The binder covered a long, mostly helical surface on a DUF2383 domain-containing protein from Planctomycetota, with nonpolar patches toward either end and charged side chains along the way. Its first helix ran the length of this surface, and its second helix lay against one edge. All structures were computed, and effects on binding were judged by a model rather than measured.

Target sequence: MAIVTVEDVLECAERFEQMLAAYYGELSEHAAREGVRMLTDYMSRHRVRILEALDKLSCEQVDRTRSVPLRYGPHVADHTCFEGVTLSPDSDAADVLDAAVNFDECLVRLYRQVLQQDVEEDVKELFESLLHAEQRDEIELKKIKAMDYF

Starting binder: MRSRSFSARYLDALSDRQSRHFRLLRLFFKDMREIMKEVRRSGDRAGPERITALRREAYRLFQDAIDEEDAAFR

Computed backbone of the complex, before any changes:
């Protein structure tokens, strides 16, 4: 069995963010409703900013933290997260926002699996911040949906 | 009373900035809805092309506000 490290989890998150940015970008190009095109363009840019942040952290100072082995190999089942989501060019903003919440919950599950293990303080702080950022985004998405401006 | 790591502080600052971006997005969509209400009340003399142009311009200004905020915190 291959050893899974913090680096492997962060790379998994980066791949997922890349997939999300591309997914929203494709929707933005083909969505029939202009409000949906604008929302998905924003969502794509939002994921690019997160990806850039993850890239910056990997390049600068987390090398020792990144090599830390994990007892469990957390897994984002990319195909499962996307298989439950069926957006089309005719989807409305509420459908997009529900999908966005679902994607955030996938990352929340990933980060929680790391935090549920016995991890050193630096690893704990890193994943608590990642988890907090995703949970906060989920709250913001739900606020936008509740406003029902679409 | 341990200070937080650079990575944690960096991600916390990113999260704060993105929360502000979401607030701007909410205001943008509220403004878009008010524009459509005003057009409908006025009898829709501008036509669909002008309405589309107004909405797209508002989106561009929203994106510029996002970009200016990001540059200020780089």
């Amino acid at each position: 069995m291959a050893i899974v490290t913090v680096e492997d989890v962060l790379e998994c998150a980066e791949r997922f963010e890349q997939m999300l940015a591309a997914y929203y970008g494709e929707l933005s190009e083909h969505a029939a409703r202009e409000g949906v095109r604008m929302l998905t363009d924003y969502m794509s840019r939002h994921r690019v900013r997160i990806l850039e942040a993850l890239d910056k952290l990997s390049c600068e100072q987390v090398d020792r933290t990144r090599s830390v082995p994990l007892r469990y190999g957390p897994h984002v089942a990319d195909h499962t997260c996307f298989e439950g989501v069926t957006l089309s060019p005719d989807s409305d903003a509420a459908d997009v926002l529900d999908a966005a919440v679902n994607f955030d919950e996938c990352l929340v599950r990933l980060y929680r699996q790391v935090l549920q293990q016995d991890v050193e303080e630096d690893v704990k702080e890193l994943f608590e911040s990642l988890l907090h950022a995703e949970q906060r985004d989920e709250i913001e998405l739900k606020k936008i949906k509740a406003m029902d401006y679409f | 009373m341990r200070s937080r790591s650079f990575s944690a502080r960096y991600l916390d600052a990113l999260s704060d900035r993105q929360s502000r971006h979401f607030r701007l997005l909410r205001l943008f969509f509220k403004d878009m809805r008010e524009i459509m209400k005003e057009v409908r009340r006025s009898g829709d003399r501008a036509g669909p092309e002008r309405i589309t142009a107004l909405r797209r311009e508002a989106y561009r200004l929203f994106q510029d506000a996002i970009d200016e905020e990001d540059a200020a915190f780089r």

Each candidate carried two swaps and was compared with the template, the best design up to that point, beginning with the starting binder.

## Candidate 1: positions 26 and 28

R26Y+F28E, both in the first helix, was predicted to weaken binding. R26 had formed a salt bridge with target E140 and lain against I144 and M147, whereas tyrosine kept only M147. Glutamate at 28 gave up the phenylalanine's contact with target M38, and the binder shifted. Lost nonpolar packing was a plausible cause at either site.

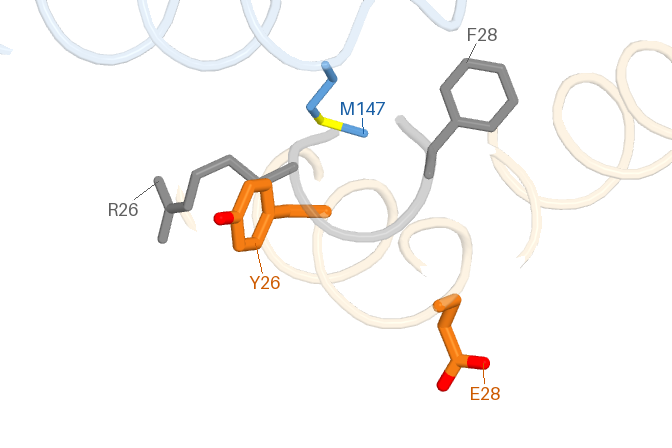
R26Y+F28E near target M147, with the old binder laid onto the new pose, old side chains in gray, new ones in orange and target residues in blue. These views use one predicted model apiece and draw its polar contacts as dashes; the text follows the consensus of the predictions, so the two can differ.

## Candidate 2: positions 2 and 29

R2N+F29W left predicted binding about the same. Position 2, in the opening loop, made no lasting contact as either residue. F29 sat against target L39, Y149 and F150, and tryptophan kept these while also reaching A93, I144 and M147. The patch apparently had room for a larger ring, but the extra packing brought no evident gain.

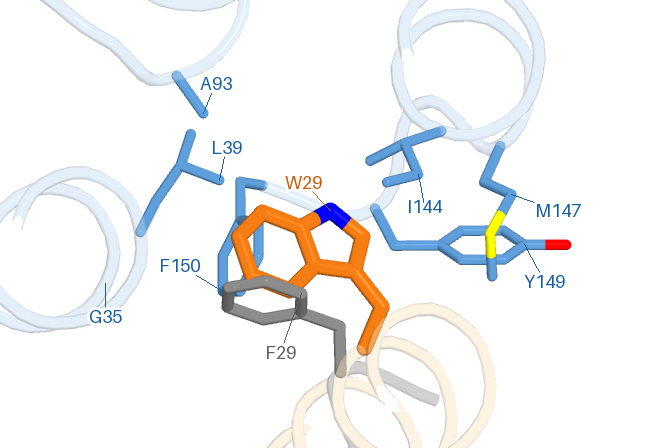
F29W among target L39, A93, I144, M147, Y149 and F150.

## Candidate 3: positions 10 and 29

With Y10Q+F29M, the modelled interface neither improved nor deteriorated. Glutamine lost the tyrosine's packing against target A53, K56 and L57. Methionine at 29 exchanged target L39 for I144 and held on to Y149 and F150, suggesting that a flexible nonpolar chain could stand in for the ring. New packing elsewhere, including binder L14 on target I50, may have offset the losses.

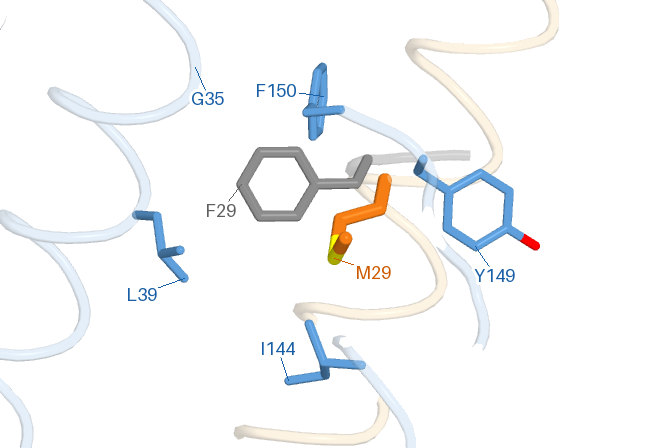
F29M beside target L39, I144, Y149 and F150.

## Candidate 4: positions 15 and 62

S15L+F62D was a far poorer predicted binder. S15 had sat against target A133 and hydrogen-bonded to R136, while F62, on the second helix, had covered target Y42. No reliable bound arrangement emerged, so the new contacts could not be read. Leucine may have crowded a small polar site, or aspartate may have put a charge where nonpolar packing was needed.

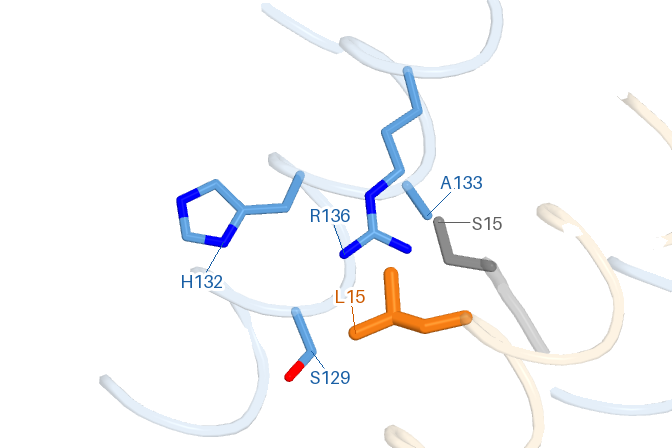
S15L with target S129, H132, A133 and R136.

## Candidate 5: positions 4 and 15

R4Q+S15N was computed to be unfavorable. Glutamine in the loop dropped the arginine's hydrogen bond to target S129. Asparagine at 15 no longer rested on target A133 and was linked to R136 only by a backbone hydrogen bond. Together with the previous candidate, this hinted that position 15 suited a small side chain, although neither swap there was tested alone.

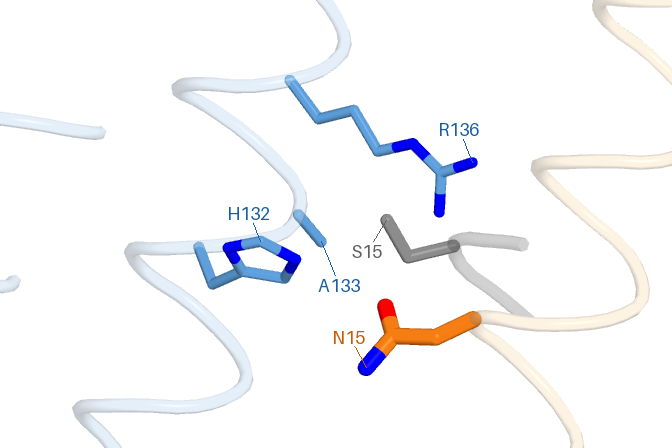
S15N next to target H132, A133 and R136.

## Candidate 6: positions 8 and 11

The modelled interface deteriorated with A8G+L11F. Glycine lost the alanine's packing on target E125 and its backbone hydrogen bond to S129. Phenylalanine kept the leucine's target partners, L57, S129 and L130, and added A53, L54 and L126, but binder Y10 came off target L57. The ring may have been too bulky, or glycine may have loosened the helix.

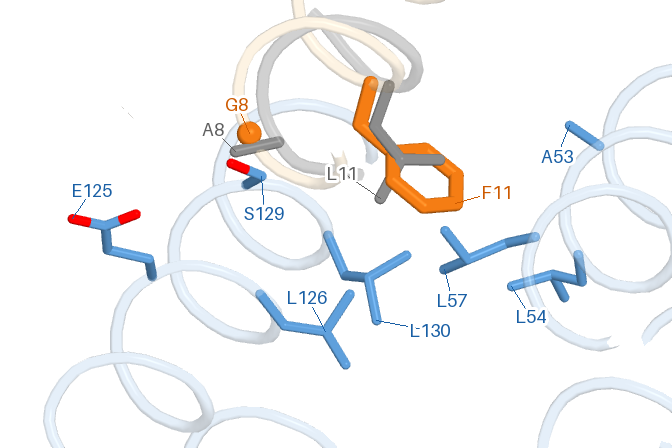
A8G+L11F facing target A53, L54, L57, E125, L126, S129 and L130.

## Candidate 7: positions 8 and 29

A8G+F29W was computed to be neutral. Glycine only grazed target E125 and S129, and tryptophan again reached A93, I144 and M147, this time without F150. Since glycine was tolerated here, L11F became the likelier cause of the previous setback, despite its added contacts.

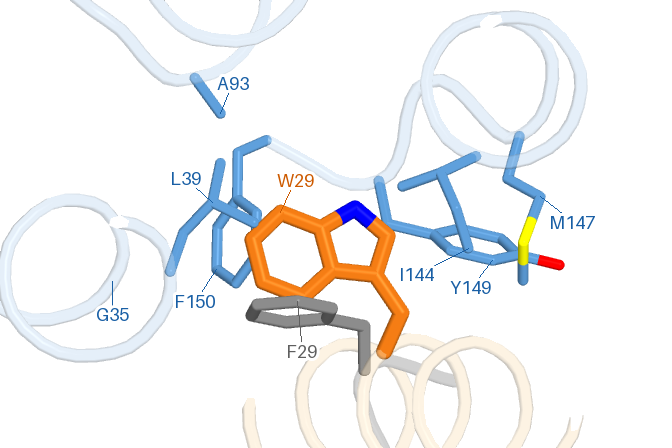
F29W surrounded by target L39, A93, I144, M147, Y149 and F150.

## Candidate 8: positions 16 and 26

D16Q+R26E was predicted to bind about as tightly as the template. The salt bridges from D16 to target R136 and from R26 to target E140 disappeared, yet glutamate at 26 still lay against target I144 and M147. Tolerance of a charge reversal suggested that packing by this side chain's carbon stem mattered more than its charged tip.

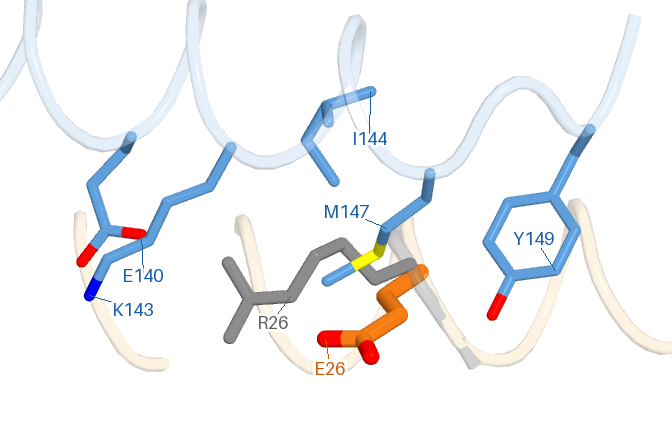
R26E near target E140, K143, I144 and M147.

## Candidate 9: positions 16 and 59

D16Y+Y59N was predicted to bind much more weakly. On the second helix, Y59 had packed against target M38 and D41 and hydrogen-bonded to D41 and the backbone of M38 and Y42. The short asparagine retained only the M38 packing. Tyrosine at 16 lost the bridge to target R136, but that loss had just been tolerated, so suspicion fell mainly on Y59N. Binder R56 also lost its salt bridge to target E34.

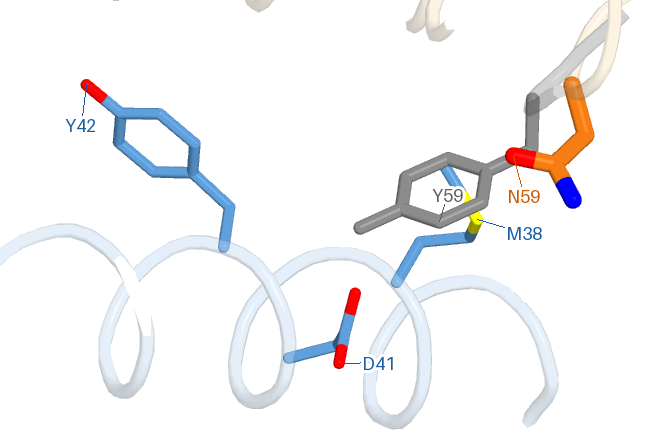
Y59N beside target M38, D41 and Y42.

## Candidate 10: positions 18 and 33

Predicted binding hardly changed with Q18A+R33K. Alanine gave up the glutamine's hydrogen bond and packing with target H46, while lysine rested on target Y149 as arginine had. The H46 bond seemed dispensable, though a new salt bridge from binder D70 to target R49 could have compensated.

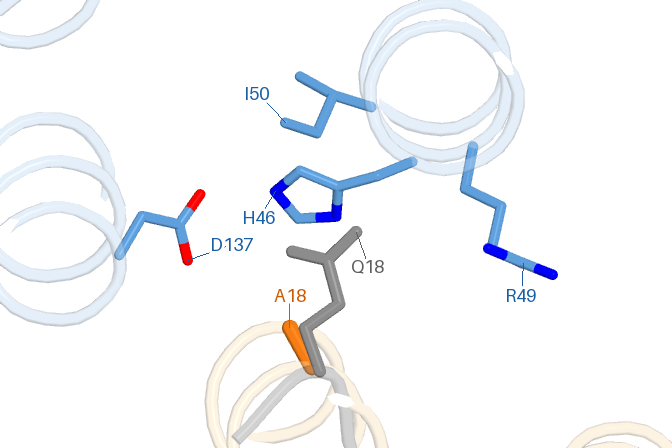
Q18A with target H46, R49, I50 and D137.

## Candidate 11: positions 10 and 33

Y10L+R33L was an equally good predicted binder, or nearly so. Leucine at 10 reproduced the tyrosine's contacts with target A53, K56 and L57, and leucine at 33 stayed on target Y149. Plain nonpolar packing appeared sufficient at both sites. The starting binder remained the template.

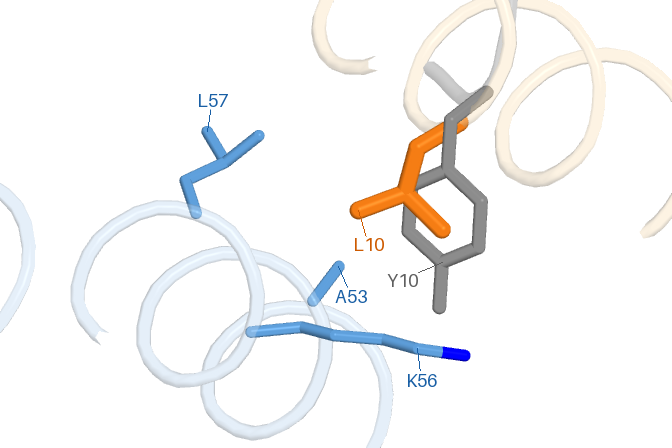
Y10L against target A53, K56 and L57.

## Candidate 12: positions 14 and 30

L14F+K30E was predicted to bind more tightly and became the template. L14 had only brushed target I50 and A53, whereas phenylalanine packed against both and against R49. Position 30 moved from target Y149 to M147, and binder R33 gained a hydrogen bond to the backbone of that methionine. A broad, flat ring filling space that leucine had left open was the simplest reading, but the swaps were not separated.

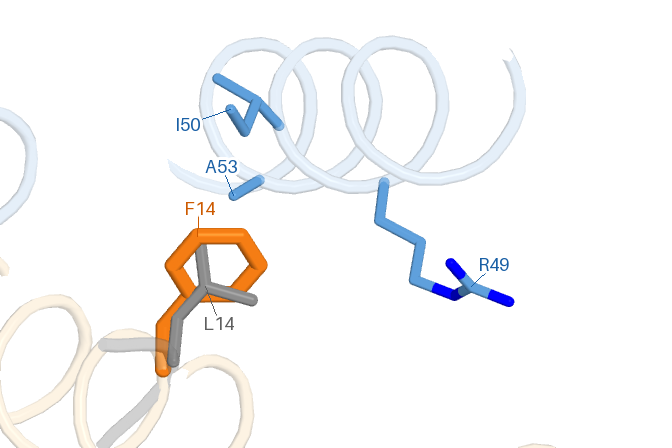
L14F beside target R49, I50 and A53.

## Candidate 13: positions 7 and 22

On the new template, S7A+F22W made no appreciable difference to predicted binding. Alanine, like serine, only skimmed target L57, Q61 and L126. Tryptophan kept the phenylalanine's packing on target H46, E140, L141 and I144, added Y42 and hydrogen-bonded to D137. Those gains may have been cancelled nearby, where binder S19 lost its bond to target E140 and binder L25 left target I144.

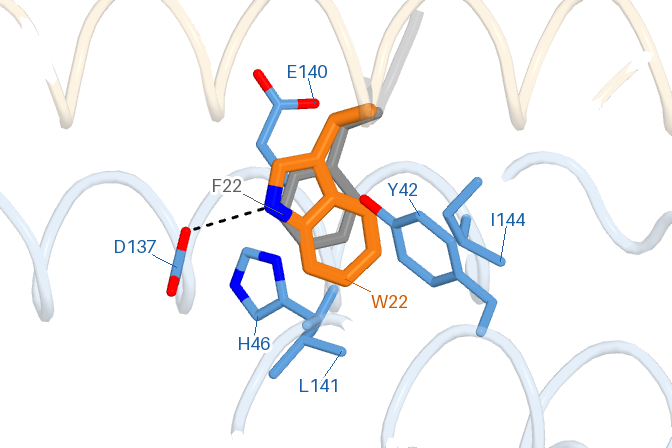
F22W among target Y42, H46, D137, E140, L141 and I144.

## Candidate 14: positions 10 and 26

Y10Q+R26M gave a poorer predicted binder. Glutamine again let go of target A53, K56 and L57, and methionine held target M147 but lost E140 and I144. Y10Q had been tolerated on the earlier template, which pointed tentatively to position 26. There, tyrosine and methionine both lost target I144 in unfavorable candidates, while glutamate kept it in a neutral one.

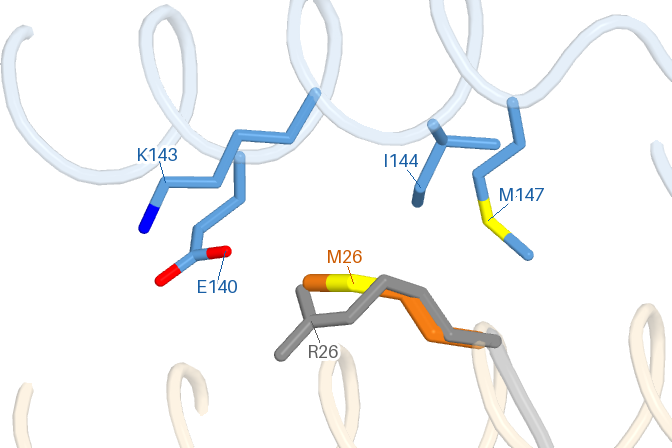
R26M next to target E140, K143, I144 and M147.

## Candidate 15: positions 10 and 59

Binding was predicted to weaken with Y10R+Y59F. Arginine traded the packing of Y10 for a salt bridge with target E60. Phenylalanine at 59 stayed against target M38 and D41 but, lacking the hydroxyl, made none of the tyrosine's hydrogen bonds. Asparagine had lost them too, so the hydroxyl probably mattered, though Y10R may have shared the cost.

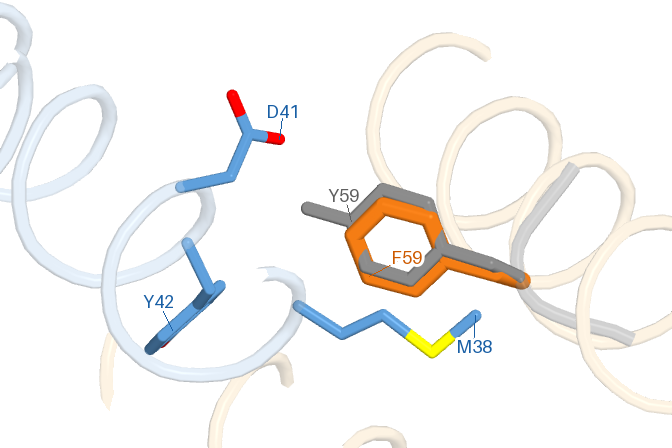
Y59F with target M38, D41 and Y42.

## Candidate 16: positions 55 and 63

R55H+Q63F, both on the second helix, was computed to be unfavorable. The old side chains had made only glancing contact, whereas histidine settled on target E34 and M38, and phenylalanine on target R45. On the first helix, however, L25 and F29 both came away from target I144. That may have outweighed the gains, since the local contacts did not explain the result.

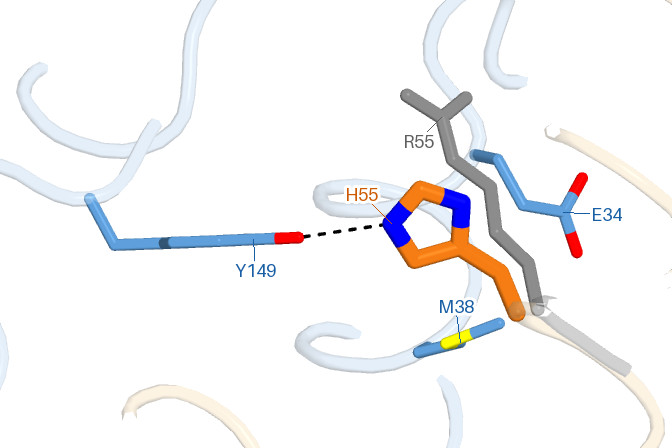
R55H near target E34, M38 and Y149.

## Candidate 17: positions 14 and 29

F14W+F29L was predicted to bind more weakly. Tryptophan met the same target residues as phenylalanine, R49, I50 and A53, while binder D70 lost its bridge to target R49. Leucine at 29 kept target I144, Y149 and F150 but lost L39. Methionine had lost that contact without penalty, so the cause remained unclear, with a poorer shape fit possible at either site.

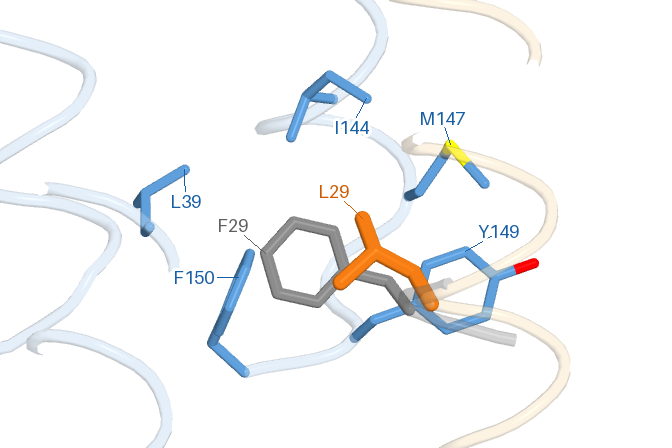
F29L among target L39, I144, Y149 and F150.

## Candidate 18: positions 7 and 70

The modelled interface improved with S7A+D70N, and both swaps joined the template. Alanine packed against target L57, which serine had only skimmed, and asparagine gave up the aspartate's salt bridge with target R49. Binder F6 also reached target L57, and binder S19 switched its hydrogen bond from target E140 to R136. Alanine suits both a helix and a nonpolar neighbor, but S7A had brought no gain alongside F22W, so the credit belonged to the pair.

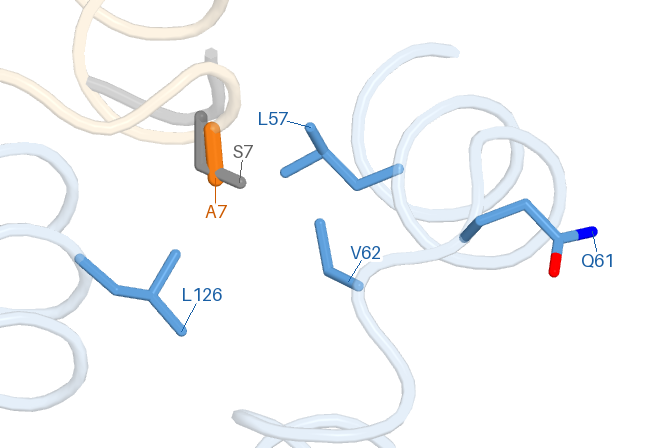
S7A beside target L57, Q61, V62 and L126.

## Candidate 19: positions 30 and 33

E30L+R33K left predicted binding essentially unchanged and was not kept. Leucine lay against target M147, which glutamate by now scarcely reached. Lysine stayed on target Y149 but lost the arginine's hydrogen bond to the backbone of target M147. These changes may have balanced, or neither may have mattered much.

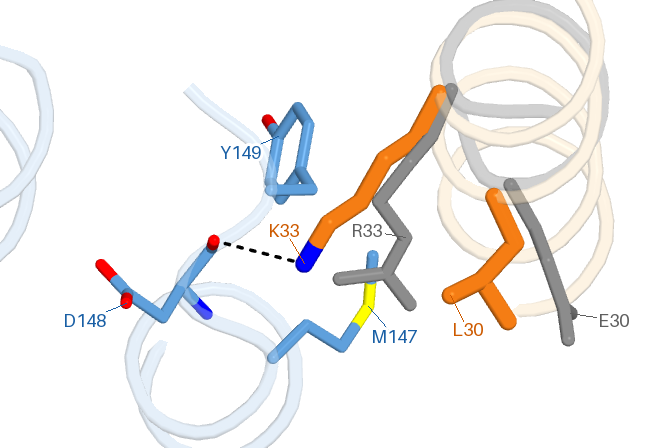
E30L+R33K next to target M147, D148 and Y149.

## The resulting design

The best predicted binder was candidate 18, which differed from the start by S7A+L14F+K30E+D70N and had a confidently modelled interface.

Final sequence: MRSRSFAARYLDAFSDRQSRHFRLLRLFFEDMREIMKEVRRSGDRAGPERITALRREAYRLFQDAIDEENAAFR

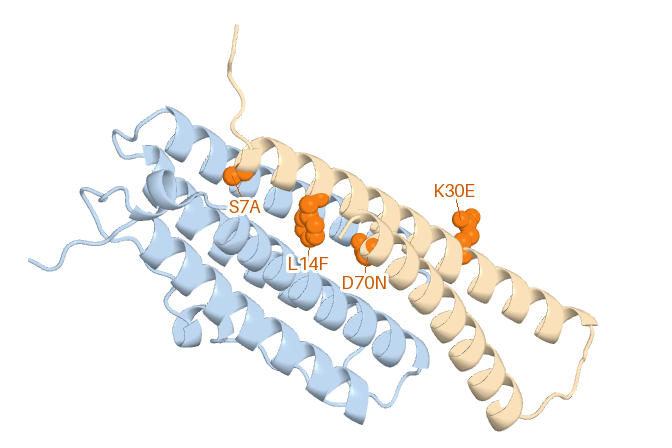
The whole final complex, with the target in pale blue, the binder in pale orange and the side chains that differ from the start as orange spheres.

## What this target wants from a binder

The predictions favored a first helix with a nonpolar face sized to each patch. In the best design, binder A7 and L11 lay on target L57, F14 on target R49, I50 and A53, F22 between target H46 and L141, and F29 on target L39, Y149 and F150. Position 26 seemed to need a side chain that reached target I144, whatever its charge, and position 29 accepted tryptophan or methionine. Positions 16, 18 and 33 looked permissive, and leucine served at 10.

The favored polar residues were a small serine at 15, against target A133 and R136, and a tyrosine at 59, whose ring and hydroxyl tied the second helix to target M38, D41 and Y42.

Because swaps came in pairs, the warnings for single positions remained inferences. The predictions argued against enlarging 11 or 15, replacing Y59, putting acids in place of F28 or F62, and the combinations F14W+F29L and R55H+Q63F. Overall, they favored a close fit and preserved packing over extra bulk or additional salt bridges.